Substitutions in a minibinder against a Xanthocytophaga GIN domain protein

The binder covered a patch of strands and neighbouring loops on the auto-transporter adhesin head GIN domain-containing protein from Xanthocytophaga. All structures and binding outcomes described here were computed, not measured.

The target sequence, which may be one domain of the protein, was: MKTLEVSVGQKEKIVWDTNQDAAISVGGGSSVLAIVKCPENTIELSIVGGSTIEIYGECKHLIVKKATAGSYLNLNSFFCEEATIELADWGASLELSVSRIIHSACLKRASILVFSGSPQVSNINLYGGSVIEQRDSD

The starting design, a 79-residue minibinder, was: QRFLQRQELGADSPEGQEAFREFIRKLAKQYADFAAKHEGDEELEREYDAKQDRRMERFKELAKAGKATLEQVRKIFAQ

A model of the two together, with the target as the first chain:
């Protein structure tokens, strides 16, 4: 698995088009635009404080290890078969497209998960006013 | 743990749905702002969590009574 790190306060563009798993880590106050085309691989995300990431493309399994402190993940055009949200906290906002299954989600302190597609959804844990919502495919 | 739904929060009307979305938006903004300044201060985090839990309970009461409005949401966050 290759690690791709974006430092604090950066504006970055990432292109990942290989047959390899990746971990993308975004430091606070950053803005990331990514094109990720790895339909058979796992992509891990860690997004911190006030950062925004927008991803286009596809993967097999998206793992959000951490999204915190008002981070915004716009993954509406990133088509994942599977997703796991290990932690969304402190008002994080996640917009996903998932076709087969959301294995689990843990959301705290008014974090929000909106997803499209018609996946199976399991092991959902919502704390502190957190919300999960299925969006119509429009 | 349970899944928050429109029906549980009394969001059957357009007004109630608008109030619910605004409440969550404000709550998320406040948590994000708090974390930017105070993340890691466990005592302040516990106190802040308790404050926001009280606001959530207040909103739930209004929603169950069919009285959740934008004005009521503004009043909750003015306290």
């Amino acid at each position: 698995m290759k690690t791709l790190e974006v430092s604090v306060g950066q504006k970055e563009k990432i292109v990942w088009d290989t047959n390899q798993d990746a971990a993308i880590s975004v430091g606070g106050g950053s803005s990331v635009l990514a094109i990720v085309k790895c339909p058979e691989n796992t992509i891990e995300l860690s997004i911190v404080g006030g950062s925004t990431i927008e991803i286009y493309g596809e993967c097999k399994h998206l793992i959000v290890k951490k999204a915190t402190a008002g981070s915004y993940l716009n993954l509406n055009s990133f088509f994942c078969e599977e997703a796991t949200i290990e932690l969304a906290d402190w008002g994080a906002s996640l917009e996903l497209s998932v076709s087969r299954i959301i294995h689990s989600a843990c959301l705290k302190r008014a974090s929000i998960l909106v997803f499209s597609g018609s996946p199976q959804v399991s092991n959902i844990n919502l704390y502190g006013g957190s919300v999960i919502e299925q969006r119509d495919s429009d | 743990q349970r899944f928050l739904q429109r029906q549980e929060l009394g969001a059957d009307s357009p007004e109630g749905q608008e109030a619910f979305r605004e409440f969550i938006r404000k709550l998320a903004k406040q948590y994000a702002d708090f974390a930017a300044k105070h993340e890691g201060d466990e005592e302040l985090e516990r106190e802040y969590d308790a404050k926001q839990d009280r606001r959530m309970e207040r909103f739930k009461e209004l929603a169950k009574a069919g009285k959740a409005t934008l004005e009521q949401v503004r009043k909750i966050f003015a306290q």

On the strand side of the patch, binder F3 lay against target I124 and I132, binder I24 met target I112 and V131, and binder R21 formed a salt bridge with target E133. On the loop side, the binder's first two helices covered target A69, W90, R109, A110 and G129. Each mutant was made from the best design so far, called the parent, and compared with it.

The first mutant, F3M+F34W, changed two binder phenylalanines: F3, on the strand beside target I124 and I132, and F34, on the first helix against target W90. It came out far behind in the prediction and could not be placed reliably on the target. Either the loss of a ring at position 3 or the extra bulk at 34 could have disturbed the fit.

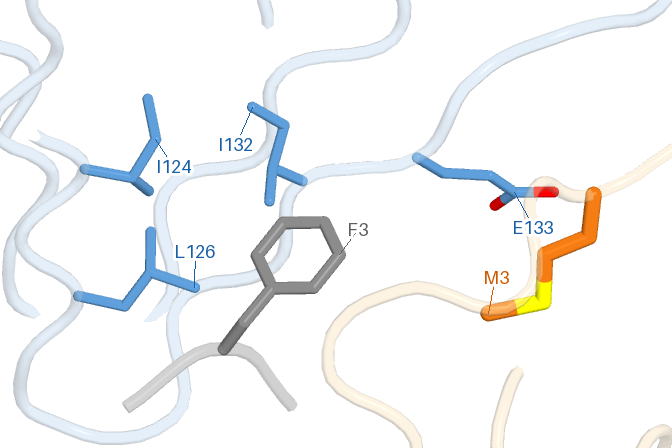
Binder F3M near target I124, L126, I132 and E133, with the old side chain in gray, the new one in orange and target residues in blue. The close-ups each come from a single predicted structure, whose polar contacts are dashed; a bond that most other predictions lack is treated as absent in the text.

Q1Y+D49K replaced the binder's first residue, which had no stable contact, and the second-helix aspartate that paired with target R109. This mutant was expected to be a much weaker binder, and its position on the target was uncertain. A lysine facing an arginine would turn attraction into repulsion, making D49K the likelier cause.

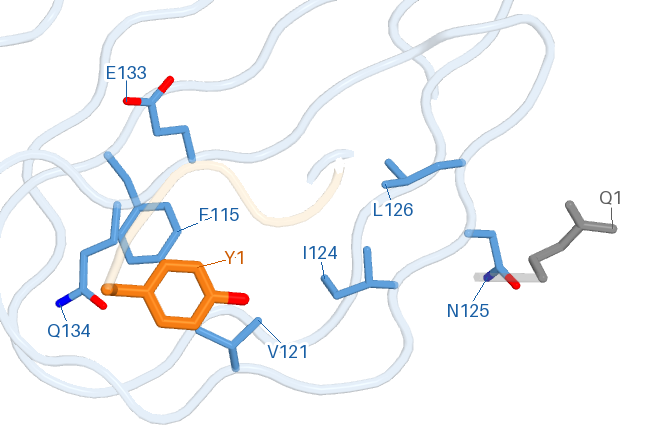
Binder Q1Y, with target residues including F115, V121, I124 and Q134.

L27M+Y31L altered the first helix, where L27 touched target A110 and Y31 lay across target W90, R109 and A110. The prediction put it far behind the parent, with no dependable bound arrangement. Branched leucine may have fitted poorly in the space of a flat ring, although the methionine could also have contributed.

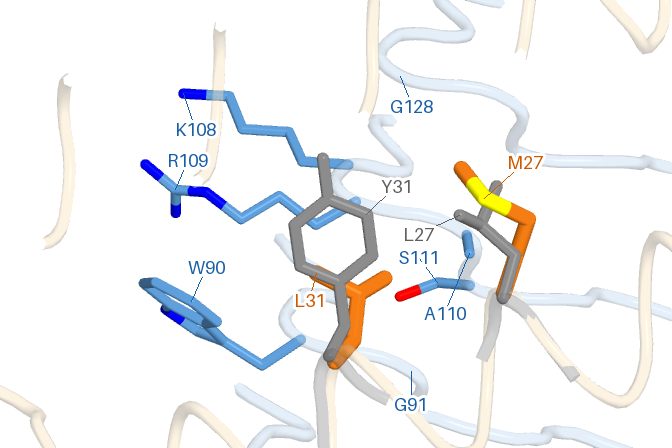
Binder Y31L and L27M beside target W90, R109 and A110.

In A35L+E45Y, the substitutions fell on first-helix A35, which touched target A69 and W90, and second-helix E45, which also met W90. Much weaker binding was predicted. No reliable complex emerged, possibly because two larger side chains crowded the space around the target tryptophan.

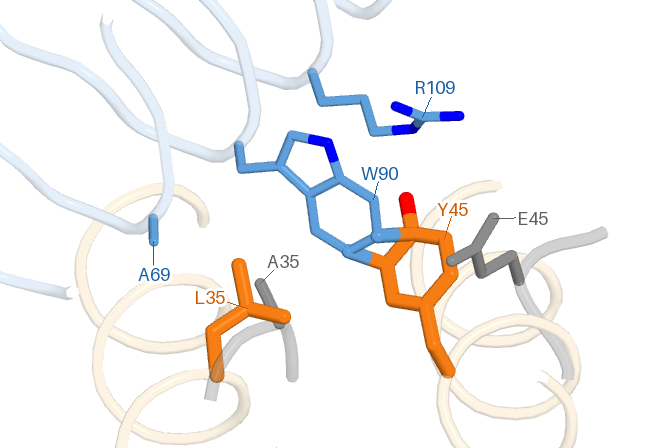
Binder A35L and E45Y with target A69, W90 and R109.

Q5M+Y31F changed a strand residue with no consistent contact and removed the hydroxyl from the ring lying on target W90, R109 and A110. The mutant came out about level in the prediction, and the parent was kept. F31 retained those partners, suggesting that the hydroxyl was dispensable. Binder M5 reached target L126, binder F20 met target V131, and binder I24 replaced M56 against target G129, all without net benefit.

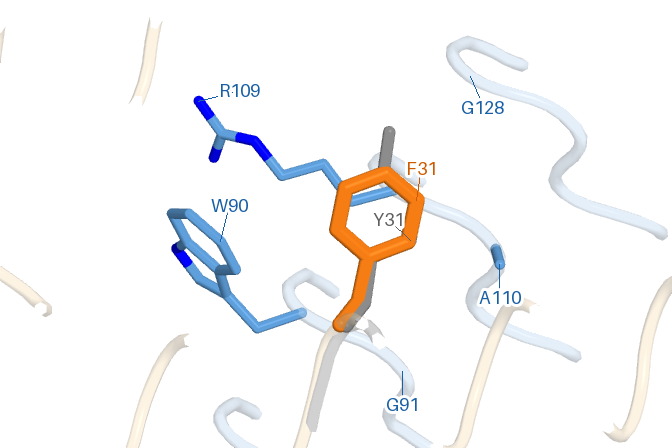
Binder Y31F among target W90, G91, R109, A110 and G128.

A35G+H38Y removed the first-helix methyl group that touched target A69 and W90 and replaced a nearby histidine that had no steady partner on the target. It came out ahead in the prediction and became the parent. G35 only grazed A69 and W90, and Y38 made no lasting contact. Elsewhere, binder Q5 settled against target L126 and binder E45 gained a salt bridge with target R109. Glycine usually costs a helix some stability, but here it may have let the binder sit more favorably. The gain could not be assigned to either substitution alone.

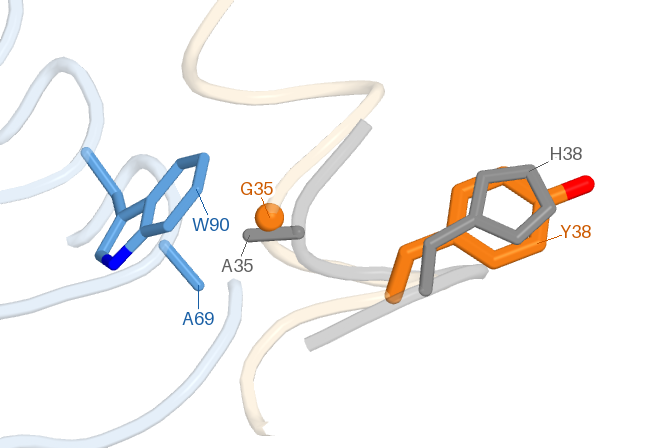
Binder A35G and H38Y with target A69 and W90.

In this parent, binder F3 rested on target I132, and binder loop residue E39 on target W90. Substituting both, in F3R+E39Y, gave what was expected to be a far weaker binder, with no well-defined placement. A charge against the hydrophobic target strand was a plausible cause, as was a bulky ring beside W90.

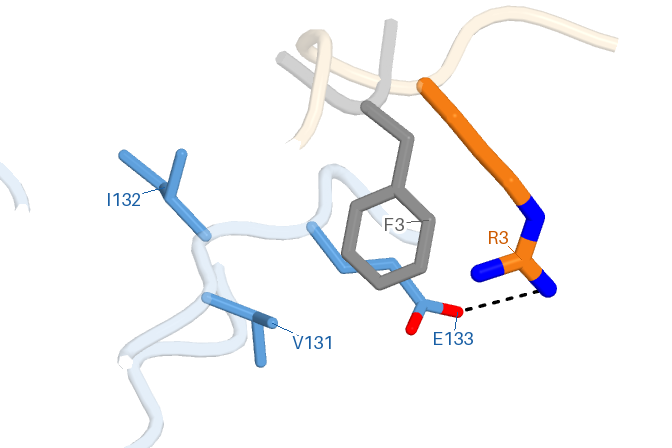
Binder F3R near target V131, I132 and E133.

F3V+Y31Q replaced the binder rings that lay on target I132 and on target W90, R109 and A110, respectively. The mutant fell behind in the prediction. V3 merely brushed target Q134, while Q31 kept W90 and R109 but not A110. The salt bridge from binder R21 to target E133 and the contact of binder A28 with A110 also disappeared. Valine may have been too short to anchor the strand, though its effect was not isolated.

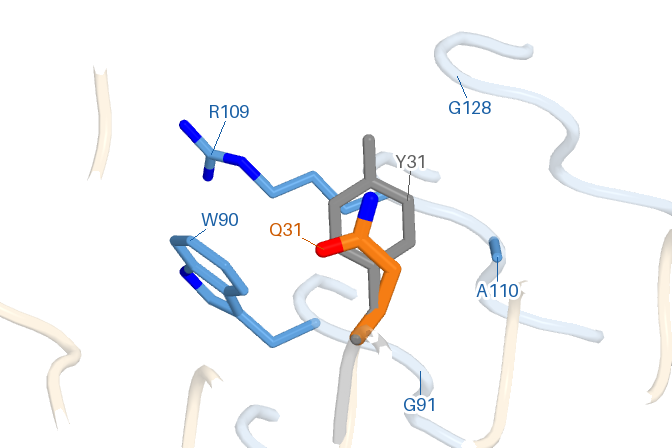
Binder Y31Q beside target W90, R109 and A110.

F3L+F34W placed leucine at the position touching target I132 and enlarged the ring touching target W90. It was expected to be a weaker binder than the parent. W34 still lay against W90, whereas L3 made only glancing contact with target I132 and E133. This pointed to poorer packing at position 3, without excluding a cost from the tryptophan.

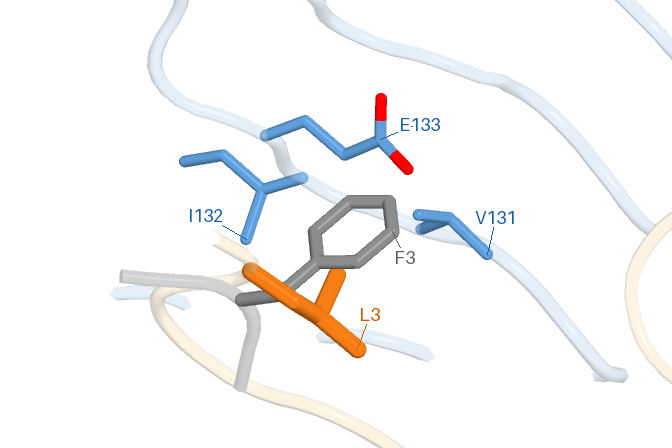
Binder F3L alongside target V131, I132 and E133.

A36R+M56I changed a first-helix alanine that just reached target A69 and a second-helix methionine lying on target G128 and G129. The prediction placed it ahead, and both substitutions were carried forward. R36 packed against target G49 and A69, while I56 kept only G128. The long arginine side chain may have helped by extending the interface over the target loops, since no salt bridge appeared for it. The less flexible isoleucine could also have contributed.

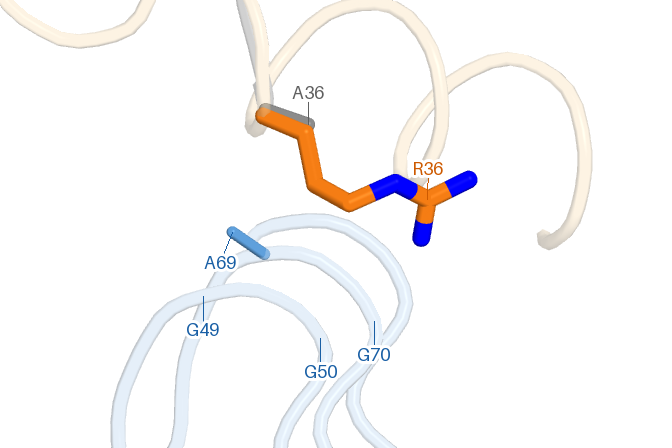
Binder A36R with target G49, G50, A69 and G70.

E45Q+D49F removed two negative charges from the second helix of the new parent, where E45 touched target W90 and D49 paired with target R109. It came out far behind in the prediction and lacked a trustworthy bound structure. Both mutants that replaced D49 thus fared badly, consistent with an important salt bridge, although each carried another substitution.

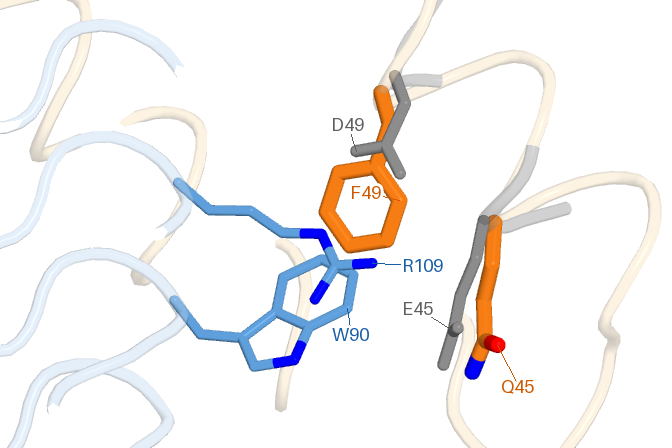
Binder D49F and E45Q near target W90 and R109.

F3Y+F34L added a hydroxyl to one binder ring and exchanged the other for leucine. In the parent, F3 nestled among target F115, V121 and I132 and hydrogen-bonded through its backbone to target Q134, while F34 lay on target W90. Weaker binding was predicted for the mutant. L34 still touched W90, but Y3 now lay against target E133. The hydroxyl may have suited the hydrophobic patch poorly, or leucine may have covered W90 less well.

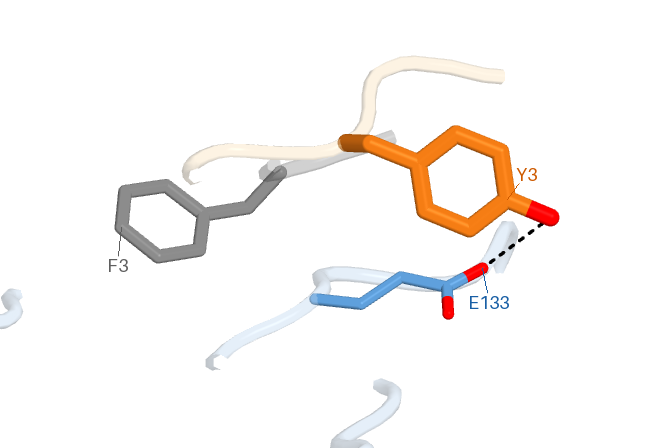
Binder F3Y next to target E133.

R2K+Y31Q altered binder R2, which formed a salt bridge with target E133 and a hydrogen bond to the backbone of target Q134, together with the tyrosine on target W90, R109 and A110. Predicted binding was essentially unchanged, so the parent stayed. Q31 kept the tyrosine's partners, K2 only skimmed target E133, Q134 and R135, and binder F3 lost target F115 and I132. The contacts did not explain why these losses were tolerated, but a ring at position 31 appeared not to be essential.

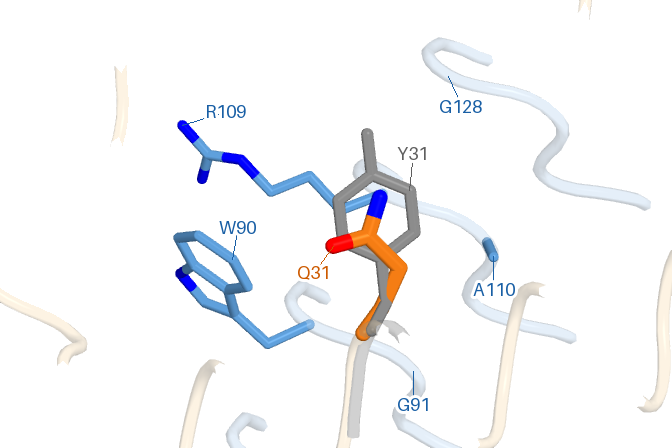
Binder Y31Q among target W90, G91, R109, A110 and G128.

E39H+I56Y put aromatic side chains at the binder loop position touching target W90 and the second-helix position touching target G128. The mutant was expected to be a much weaker binder, and no convincing docked arrangement was found. Losing the glutamate may have mattered, as it may have in F3R+E39Y, or tyrosine may have been too large to lie against the target's glycine loop.

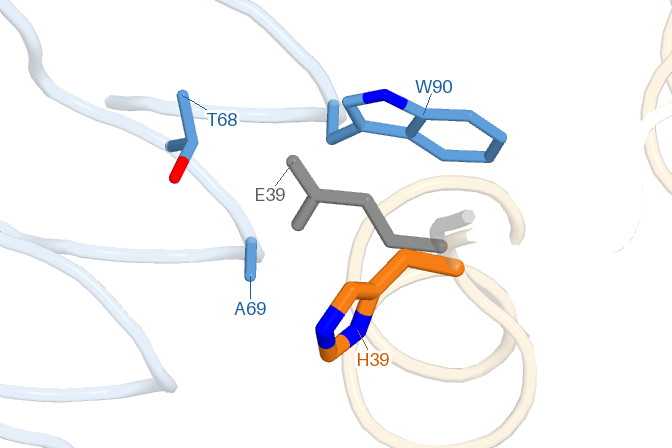
Binder E39H near target T68, A69 and W90.

Q5L+Q7S changed binder Q5, whose backbone hydrogen-bonded to that of target I132, and loop residue Q7, which lightly touched target L126. It finished about even with the parent in the prediction and was not retained. L5 had only marginal contact with target V131, I132 and E133, as did S7 with target L126, S130 and V131, and binder F3 lost target F115. Like methionine earlier, a hydrophobic side chain at position 5 brought no evident advantage.

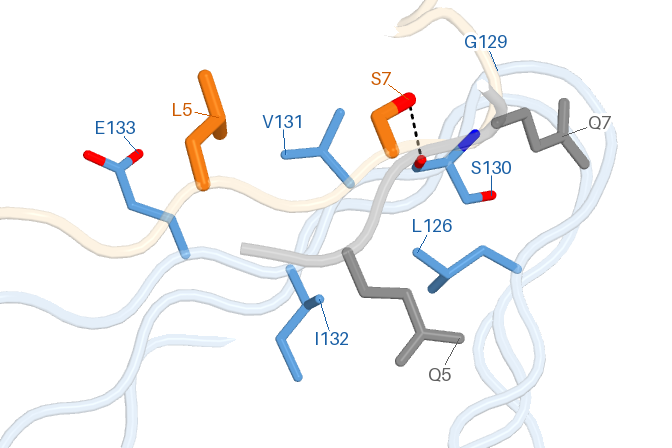
Binder Q5L and Q7S with target L126, S130, V131, I132 and E133.

Q5Y+A32L enlarged the same strand residue paired with target I132, along with a first-helix alanine that sat just within reach of target A69, G70, W90 and G91. This mutant came out far behind in the prediction. L32 pressed on G70, while Y5 lost the backbone hydrogen bond and only grazed target L126. Leucine may have wedged the helix away from the loops, or tyrosine may have upset the strand pairing.

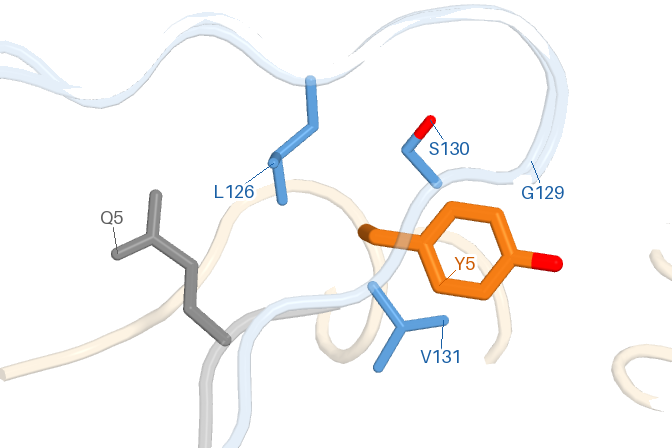
Binder Q5Y near target L126, G129, S130 and V131.

F3Y+Y31F added a hydroxyl to the binder ring among target F115, V121 and I132 and removed one from the ring on target W90, R109 and A110. It was expected to bind about as well as the parent, which was kept. F31 preserved its contacts, whereas Y3 held only F115. Tyrosine at position 3 could therefore be tolerated, suggesting that the setback of F3Y+F34L arose from the leucine or from that combination.

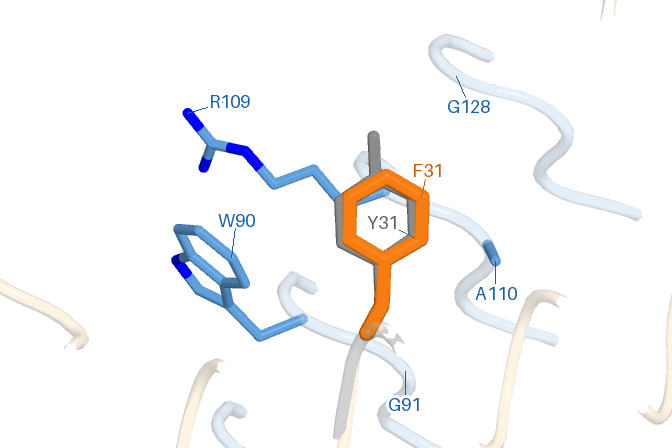
Binder Y31F against target W90, R109 and A110.

The best design overall carried A35G+A36R+H38Y+M56I. Its interface was modelled with confidence, and it was expected to be a far stronger binder than the starting design. Its sequence was: QRFLQRQELGADSPEGQEAFREFIRKLAKQYADFGRKYEGDEELEREYDAKQDRRIERFKELAKAGKATLEQVRKIFAQ

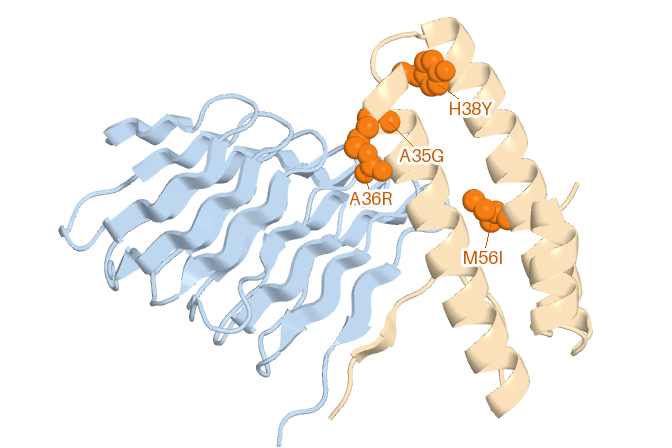
The whole final complex, with the target in pale blue, the binder in pale orange and the side chains that differ from the start as orange spheres.

Taken together, the predictions favored a binder that held both the strands and the loops of this surface, although substitutions came in pairs and the role of each position remained an inference. On the strand side, they favored backbone pairing of binder residues 3 and 5 with target Q134 and I132, and an aromatic ring at binder position 3, with phenylalanine best covering target F115, V121 and I132. Hydrophobic binder I24, L27 and A28 covered target I112, V131 and A110.

On the loop side, the favored binder surrounded target W90 with Y31, F34, E39 and E45 and offered the acidic D49 to target R109. Binder position 31 accepted phenylalanine and, in one pairing, glutamine. The best design had small residues at 32 and 35, tyrosine at 38, a long arginine at 36 reaching target G49 and A69, and isoleucine at 56 on target G128. The predictions disfavored mutants that put an aliphatic or charged side chain at binder position 3, replaced F34, removed the acids at 39, 45 or 49, combined L27M with Y31L, or brought bulky side chains to 32, 35 or 56, where the helices ran close to the target's loops.